The surface this antibody Fv covers is a loop and short strand with neighboring helices, where charged and nonpolar side chains mix. It belongs to a DUF393 domain-containing protein from Actinomycetes. Every structure and outcome here is predicted, with no binding measurements involved.

Target: MRGTLLFDGRCGFCTRSRDLLARVDRHHRVETVPYQHPGTPDRYGLTEQQLARAVWWIDEAGTPRASAAEAANYALSAALGTTLPLRFYRLPGIRWLQEALYRWVSNNRQRLPGTTPWCEREPGTCG

Starting Fv: VH: QVQLVQSGGEVKKPGASVKVSCKASGYTFFDDYSSWVRQAPGQGLEWMGWINTNIEFTNYEQKFQGRVTMTTDTSTGTAYMELRSLTSDDTAVYYCARLTYEVDSDDDEEYKEVWGQGTTVTVSS VL: DIQLTQSPDSLAVSLGERATINCKSSQSLQYGRFSTAYIAWYQQKPGQPPKLLIYWTYTRYSGVPDRFSGSGSGTDFTLTISSLQAEDVAVYYCQQEYGAPRTFGGGTKVDIK

Numbering is sequential along each chain, rather than by an antibody scheme. At the outset, heavy-chain Tyr33, Trp50, Ile55 and Phe57 gather around target Thr63, Pro64 and Arg65, while the light chain meets target Arg43, Glu60 and Ala61. Each candidate is compared with the baseline, the best design so far.

The first candidate is heavy-chain p.Asp104Thr + p.Ser105Asp in CDR-H3. Both original residues graze target Arg87, and Asp104 also brushes target Thr83. It outperforms the start in silico and becomes the baseline. Asp105 forms a salt bridge with Arg87, and the Thr104 backbone hydrogen-bonds to Thr83. Shifting the acid by one position probably aligns it with the arginine, although heavy-chain Glu109 also gains a bridge to target Arg65 as heavy-chain Asp32 loses one.

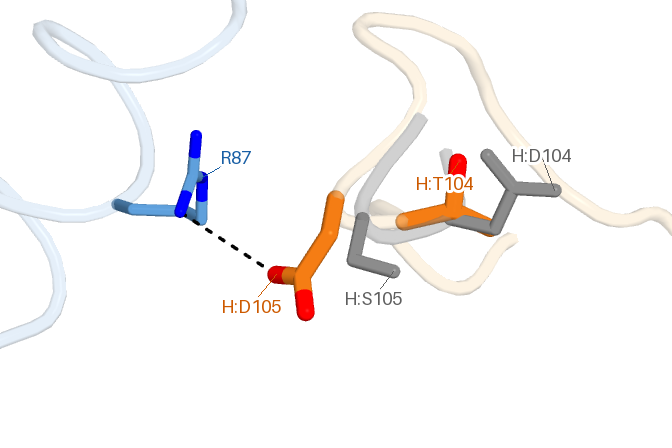
Heavy-chain p.Asp104Thr + p.Ser105Asp near target Arg87, with old side chains gray, new ones orange and target residues blue. Throughout, dashed lines are the polar contacts of just the one model drawn; the description keeps to bonds found in a majority of the models.

Next come heavy-chain p.Asn54Lys + p.Glu109Asp and light-chain p.Tyr31Asn + p.Tyr98Lys. Asn54 has no steady partner, Glu109 contacts target Met1, Arg65 and Tyr74, and both tyrosines rest on target Arg43. The set is computed to be favorable and is carried forward. In a shifted pose, Lys54 pairs with target Glu70, while Asn31 hydrogen-bonds to Arg43 and the target Glu60 backbone. These gains may outweigh Asp109 losing its contacts and Lys98 sitting near the like-charged Arg43, but no replacement is tested alone.

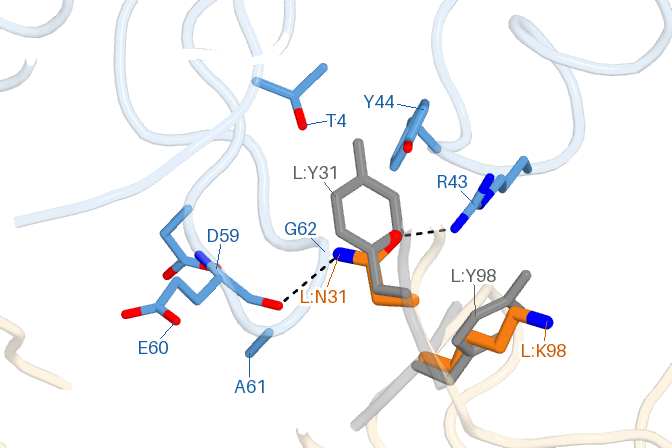
Light-chain p.Tyr31Asn + p.Tyr98Lys with target Arg43, Tyr44 and Glu60.

Light-chain p.Arg33Lys + p.Tyr38Phe alters two CDR-L1 contacts: Arg33 bridges to target Glu31, and Tyr38 lies against target Glu60 and Ala61, hydrogen-bonding to the Glu60 backbone. The computed result is essentially level, so the baseline stays. Both new residues keep the packing but lose the polar bonds, suggesting those bonds contribute little.

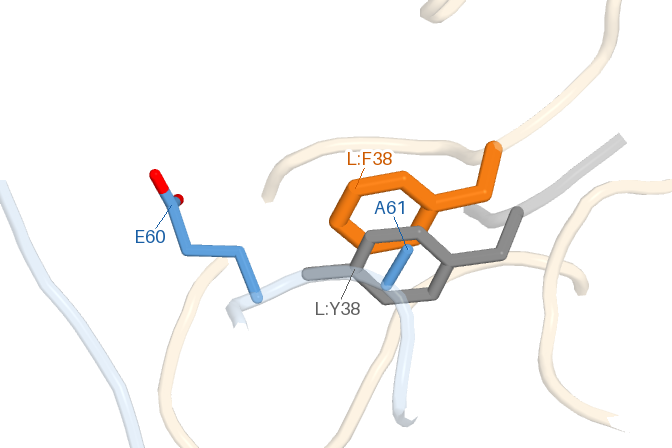
Light-chain p.Tyr38Phe beside target Glu60 and Ala61.

Heavy-chain p.Val103Pro is then combined with light-chain p.Lys98Leu. Val103 sits against target Met1 and Tyr74, and Lys98 is near target Arg43. In silico, the pair makes no clear difference and is set aside. Proline keeps the valine's contacts, heavy-chain Glu102 gains a bridge to target Arg90, and leucine only skims Arg43. Removing the like charge brings no evident net benefit.

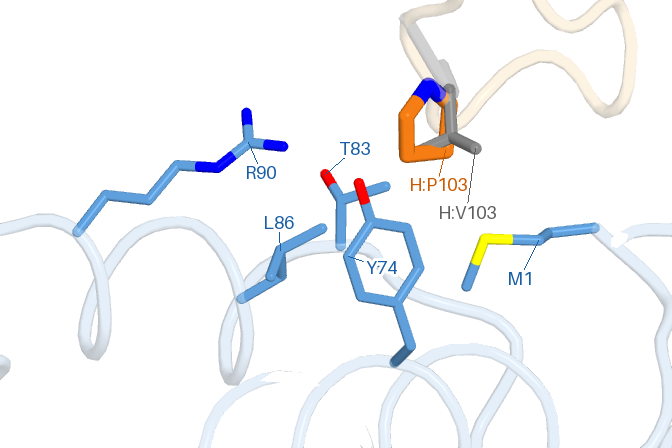
Heavy-chain p.Val103Pro with target Met1, Tyr74 and Arg90.

Another candidate joins heavy-chain p.Tyr33Leu with light-chain p.Gly32Gln. Tyr33 spans target Thr63, Pro64 and Arg65 and hydrogen-bonds to the Pro64 backbone, whereas Gly32 hardly reaches target Arg43. It underperforms in silico by a wide margin. Leu33 retains only Thr63, and Gln32 finds no stable partner. Losing the tyrosine's broad ring and hydroxyl is the likelier cause.

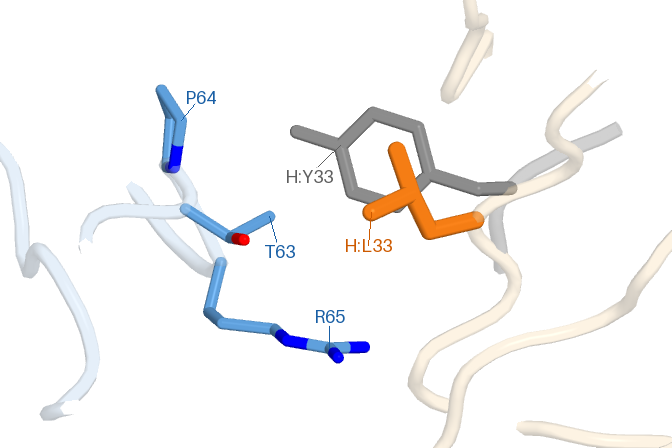
Heavy-chain p.Tyr33Leu beside target Thr63, Pro64 and Arg65.

Heavy-chain p.Tyr33Ile + p.Lys54His comes with light-chain p.Tyr38Trp. Tyr33 holds the same three target residues, Lys54 bridges to target Glu70, and Tyr38 contacts target Glu60 and Ala61. This is computed to be strongly unfavorable. Ile33 again reaches only Thr63, His54 trades the bridge for hydrogen bonds to target Glu70 and Arg95, and Trp38 leaves Glu60 to lie on target Arg43, Ala61 and Gly62. The recurring loss at heavy-chain position 33 suggests an aliphatic residue cannot stand in for tyrosine.

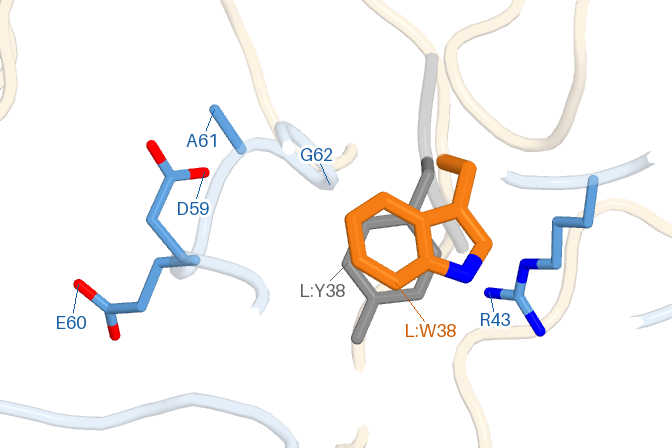
Light-chain p.Tyr38Trp near target Arg43, Glu60, Ala61 and Gly62, with the old binder overlaid on the new pose.

In heavy-chain p.Lys54Tyr + p.Ile55Met with light-chain p.Arg33Ser, the original Lys54 and Arg33 pair with target Glu70 and Glu31, respectively. Ile55 nestles among target Trp56, Pro64, Arg65 and Ala66. The candidate heavily underperforms in silico. No reliable pose emerges, so new contacts cannot be read. Removing two charge pairs while reshaping a hydrophobic contact may be too much at once.

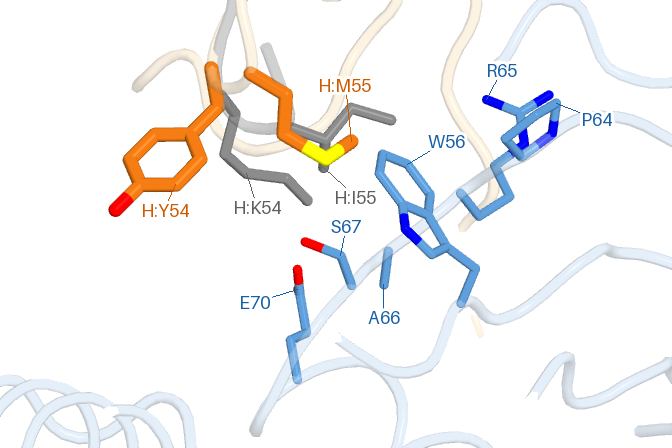
Heavy-chain p.Lys54Tyr + p.Ile55Met with target Trp56, Pro64, Arg65 and Glu70.

Heavy-chain p.Phe57Gly accompanies light-chain p.Arg33Lys + p.Glu97Phe + p.Gly99Phe. Phe57 covers target Gly45, Leu46 and Pro64, and Arg33 bridges to target Glu31. Glu97 and Gly99 just brush target Ala61 and Arg43, respectively. The outcome is computed to be highly unfavorable, and the pose is uncertain. Lys33 is tolerated in an earlier candidate, so suspicion falls on the deleted CDR-H2 ring or the added bulk in CDR-L3.

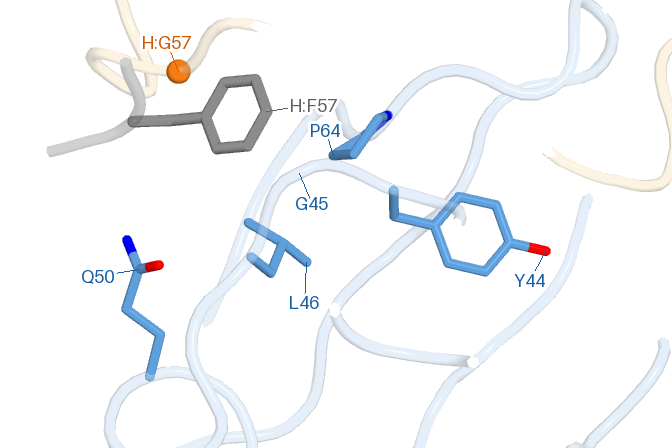
Heavy-chain p.Phe57Gly beside target Gly45, Leu46 and Pro64.

Now take heavy-chain p.Asp107Phe with light-chain p.Gly32Tyr + p.Phe34Thr. Asp107 grazes target Met1, Gly32 grazes target Arg43, and Phe34 rests on target Arg2 and Gly3. This combination underperforms in silico. Phe107 settles on target Gly81, Thr82 and Thr83, but heavy-chain Asp105 loses its hydrogen bonds to Thr83, and neither light-chain replacement makes lasting contact. The added packing apparently fails to cover those losses.

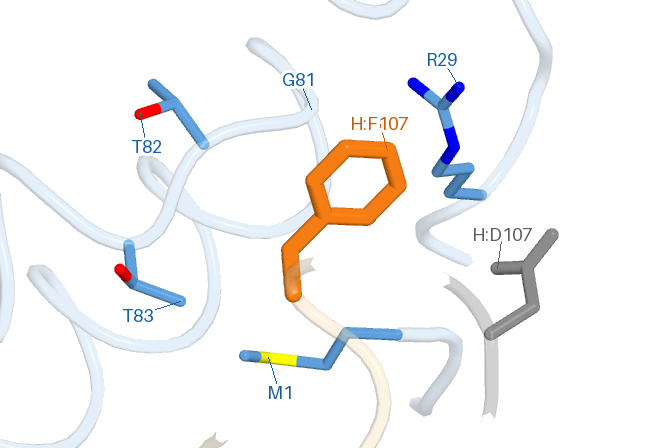
Heavy-chain p.Asp107Phe near target Gly81, Thr82 and Thr83, with the old binder overlaid on the new pose.

Heavy-chain p.Ile55Leu + p.Tyr101Trp is tried with light-chain p.Gly32Asp. Ile55 occupies the target patch around Trp56, Tyr101 leans on target Arg65, and Gly32 skims target Arg43. The prediction is about even, leaving the baseline unchanged. Leu55 keeps target Trp56, Arg65 and Ala66 while losing Pro64, Trp101 still lies on Arg65, and Asp32 has no steady partner. Similar side chains seem able to do the same jobs here.

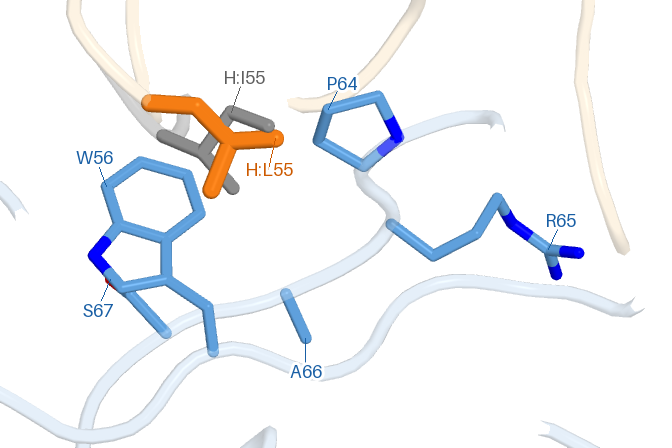
Heavy-chain p.Ile55Leu with target Trp56, Pro64, Arg65 and Ala66.

Heavy-chain p.Tyr101Pro with light-chain p.Lys98Arg replaces the ring against target Arg65 and the lysine near target Arg43. In silico, it underperforms sharply. Pro101 offers Arg65 only a backbone hydrogen bond, and Arg98 preserves the like-charge pairing. Since tryptophan is tolerated at heavy-chain position 101, the missing aromatic face or an altered loop shape is a plausible cause, though the new arginine may contribute.

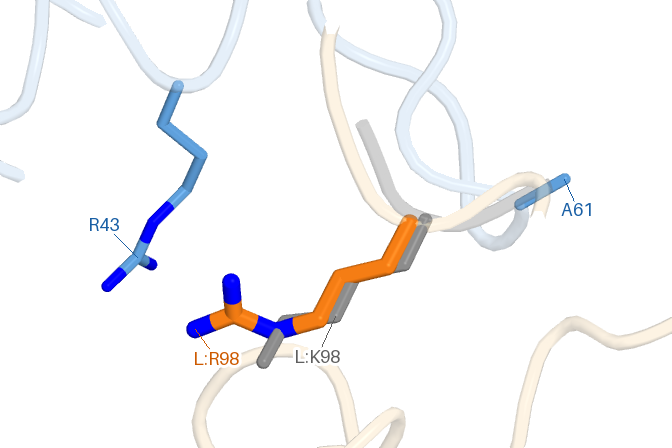
Light-chain p.Lys98Arg near target Arg43 and Ala61.

The next candidate carries heavy-chain p.Asp105Ser and light-chain p.Asn31Tyr + p.Tyr38Leu. Asp105 engages target Thr83 and Arg87, Asn31 bonds to target Arg43 and Glu60, and Tyr38 contacts target Glu60 and Ala61. It is computed to be unfavorable. Ser105 scarcely reaches Thr83, and Leu38 keeps only Ala61. Tyr31 hydrogen-bonds to target Thr4 and Tyr44, but that probably cannot offset the lost Arg87 bridge and Glu60 contacts.

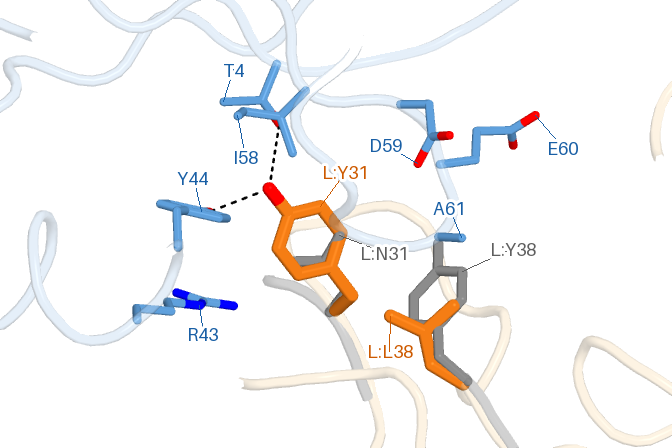
Light-chain p.Asn31Tyr + p.Tyr38Leu with target Thr4, Tyr44, Glu60 and Ala61.

Heavy-chain p.Val103Pro returns, now with light-chain p.Thr36Lys + p.Pro101Thr. Val103 touches target Met1 and Tyr74, while neither light-chain residue has a regular partner. The trio outperforms the baseline in silico and replaces it. Pro103 keeps both contacts, and heavy-chain Glu102 again bridges to target Arg90. Lys36 only brushes target Glu60 and Thr101 makes no steady contact, yet the light-chain Gly99 backbone gains hydrogen bonds to target Ala61 and Thr63. Because Pro103 gives no net gain in its earlier pairing, a resettled CDR-L3 may be part of the explanation.

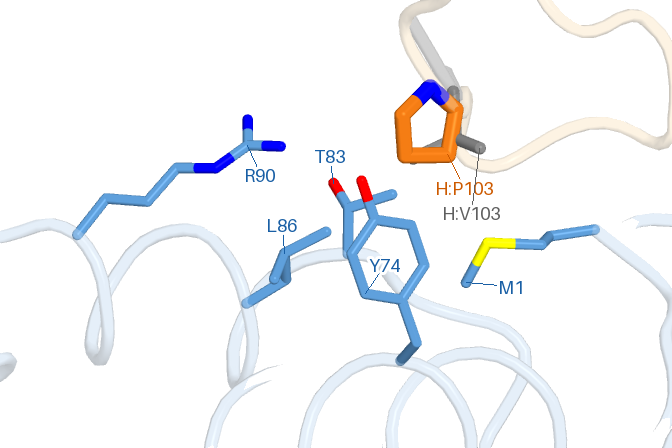
Heavy-chain p.Val103Pro amid target Met1, Tyr74, Leu86 and Arg90.

Heavy-chain p.Ile55Val + p.Asp105Thr + p.Asp107Glu follows. Ile55 fills its patch by target Trp56, Asp105 holds target Thr83 and Arg87, and Asp107 now bridges to target Arg2. The change is computed to be markedly unfavorable. Val55 loses target Pro64 and Arg65, Thr105 merely rests on target Thr82, and Glu107 has no stable contact. Thinner packing and two lost salt bridges probably add up.

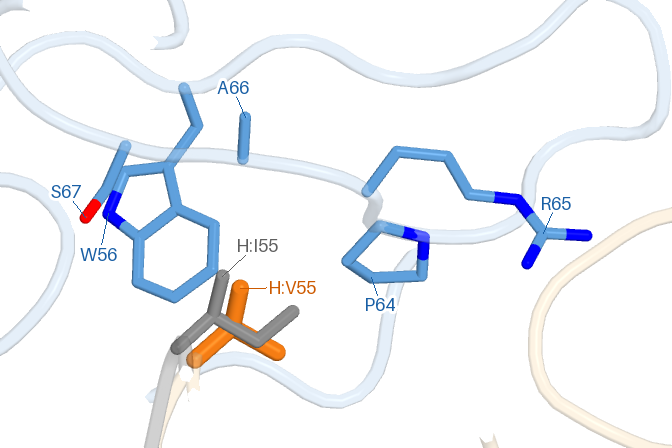
Heavy-chain p.Ile55Val beside target Trp56, Pro64, Arg65 and Ala66.

Heavy-chain p.Phe30Ala + p.Ser34Ile changes two CDR-H1 residues with no consistent target contact. The pair underperforms in silico. Neither replacement engages the target, and light-chain Arg33 loses its bridge to target Glu31. The contacts do not really explain this result, though the original residues may support the loop bearing heavy-chain Tyr33.

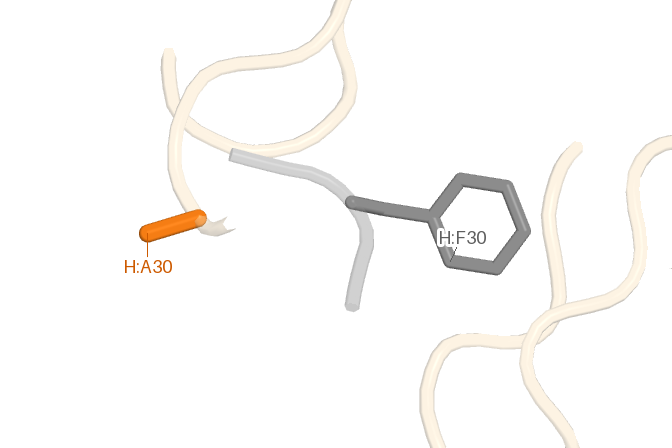
Heavy-chain p.Phe30Ala + p.Ser34Ile, focused on position 30 with the old binder overlaid on the new pose and no target residue close enough to draw.

The best design overall carries heavy-chain p.Asn54Lys + p.Val103Pro + p.Asp104Thr + p.Ser105Asp + p.Glu109Asp and light-chain p.Tyr31Asn + p.Thr36Lys + p.Tyr98Lys + p.Pro101Thr. It far outperforms the start in silico, with a confidently predicted interface.

Final Fv: VH: QVQLVQSGGEVKKPGASVKVSCKASGYTFFDDYSSWVRQAPGQGLEWMGWINTKIEFTNYEQKFQGRVTMTTDTSTGTAYMELRSLTSDDTAVYYCARLTYEPTDDDDDEYKEVWGQGTTVTVSS VL: DIQLTQSPDSLAVSLGERATINCKSSQSLQNGRFSKAYIAWYQQKPGQPPKLLIYWTYTRYSGVPDRFSGSGSGTDFTLTISSLQAEDVAVYYCQQEKGATRTFGGGTKVDIK

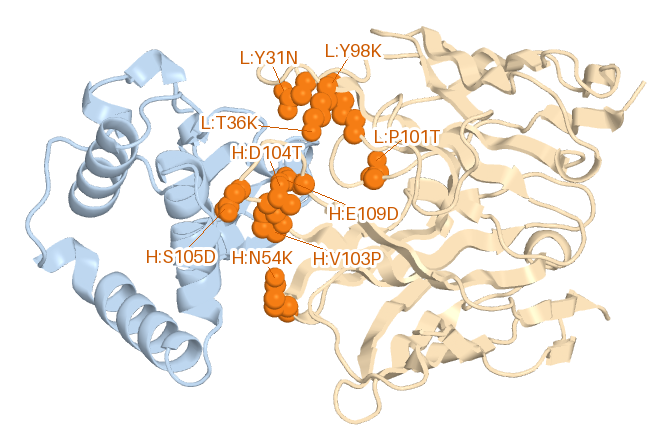
The final complex, with the target pale blue, the binder pale orange and side chains that differ from the start as orange spheres.

For this target, the predictions favor a packed center around its Thr63, Pro64 and Arg65. That means tyrosine at heavy-chain position 33, isoleucine or leucine at 55, a retained phenylalanine at 57 and an aromatic ring at 101. Around that center, they favor matched charges: heavy-chain Lys54 for target Glu70, and heavy-chain Glu102, Asp105 and Asp107 for target Arg90, Arg87 and Arg2. Light-chain position 38 suits tyrosine or phenylalanine against target Glu60 and Ala61, and the Gly99 backbone bonds nearby look worth preserving.

The predictions argue against shrinking the central side chains, removing the acid at heavy-chain position 105, crowding CDR-L3 or assuming that noncontacting CDR-H1 residues are free to change. Since every candidate combines replacements, these preferences remain inferences.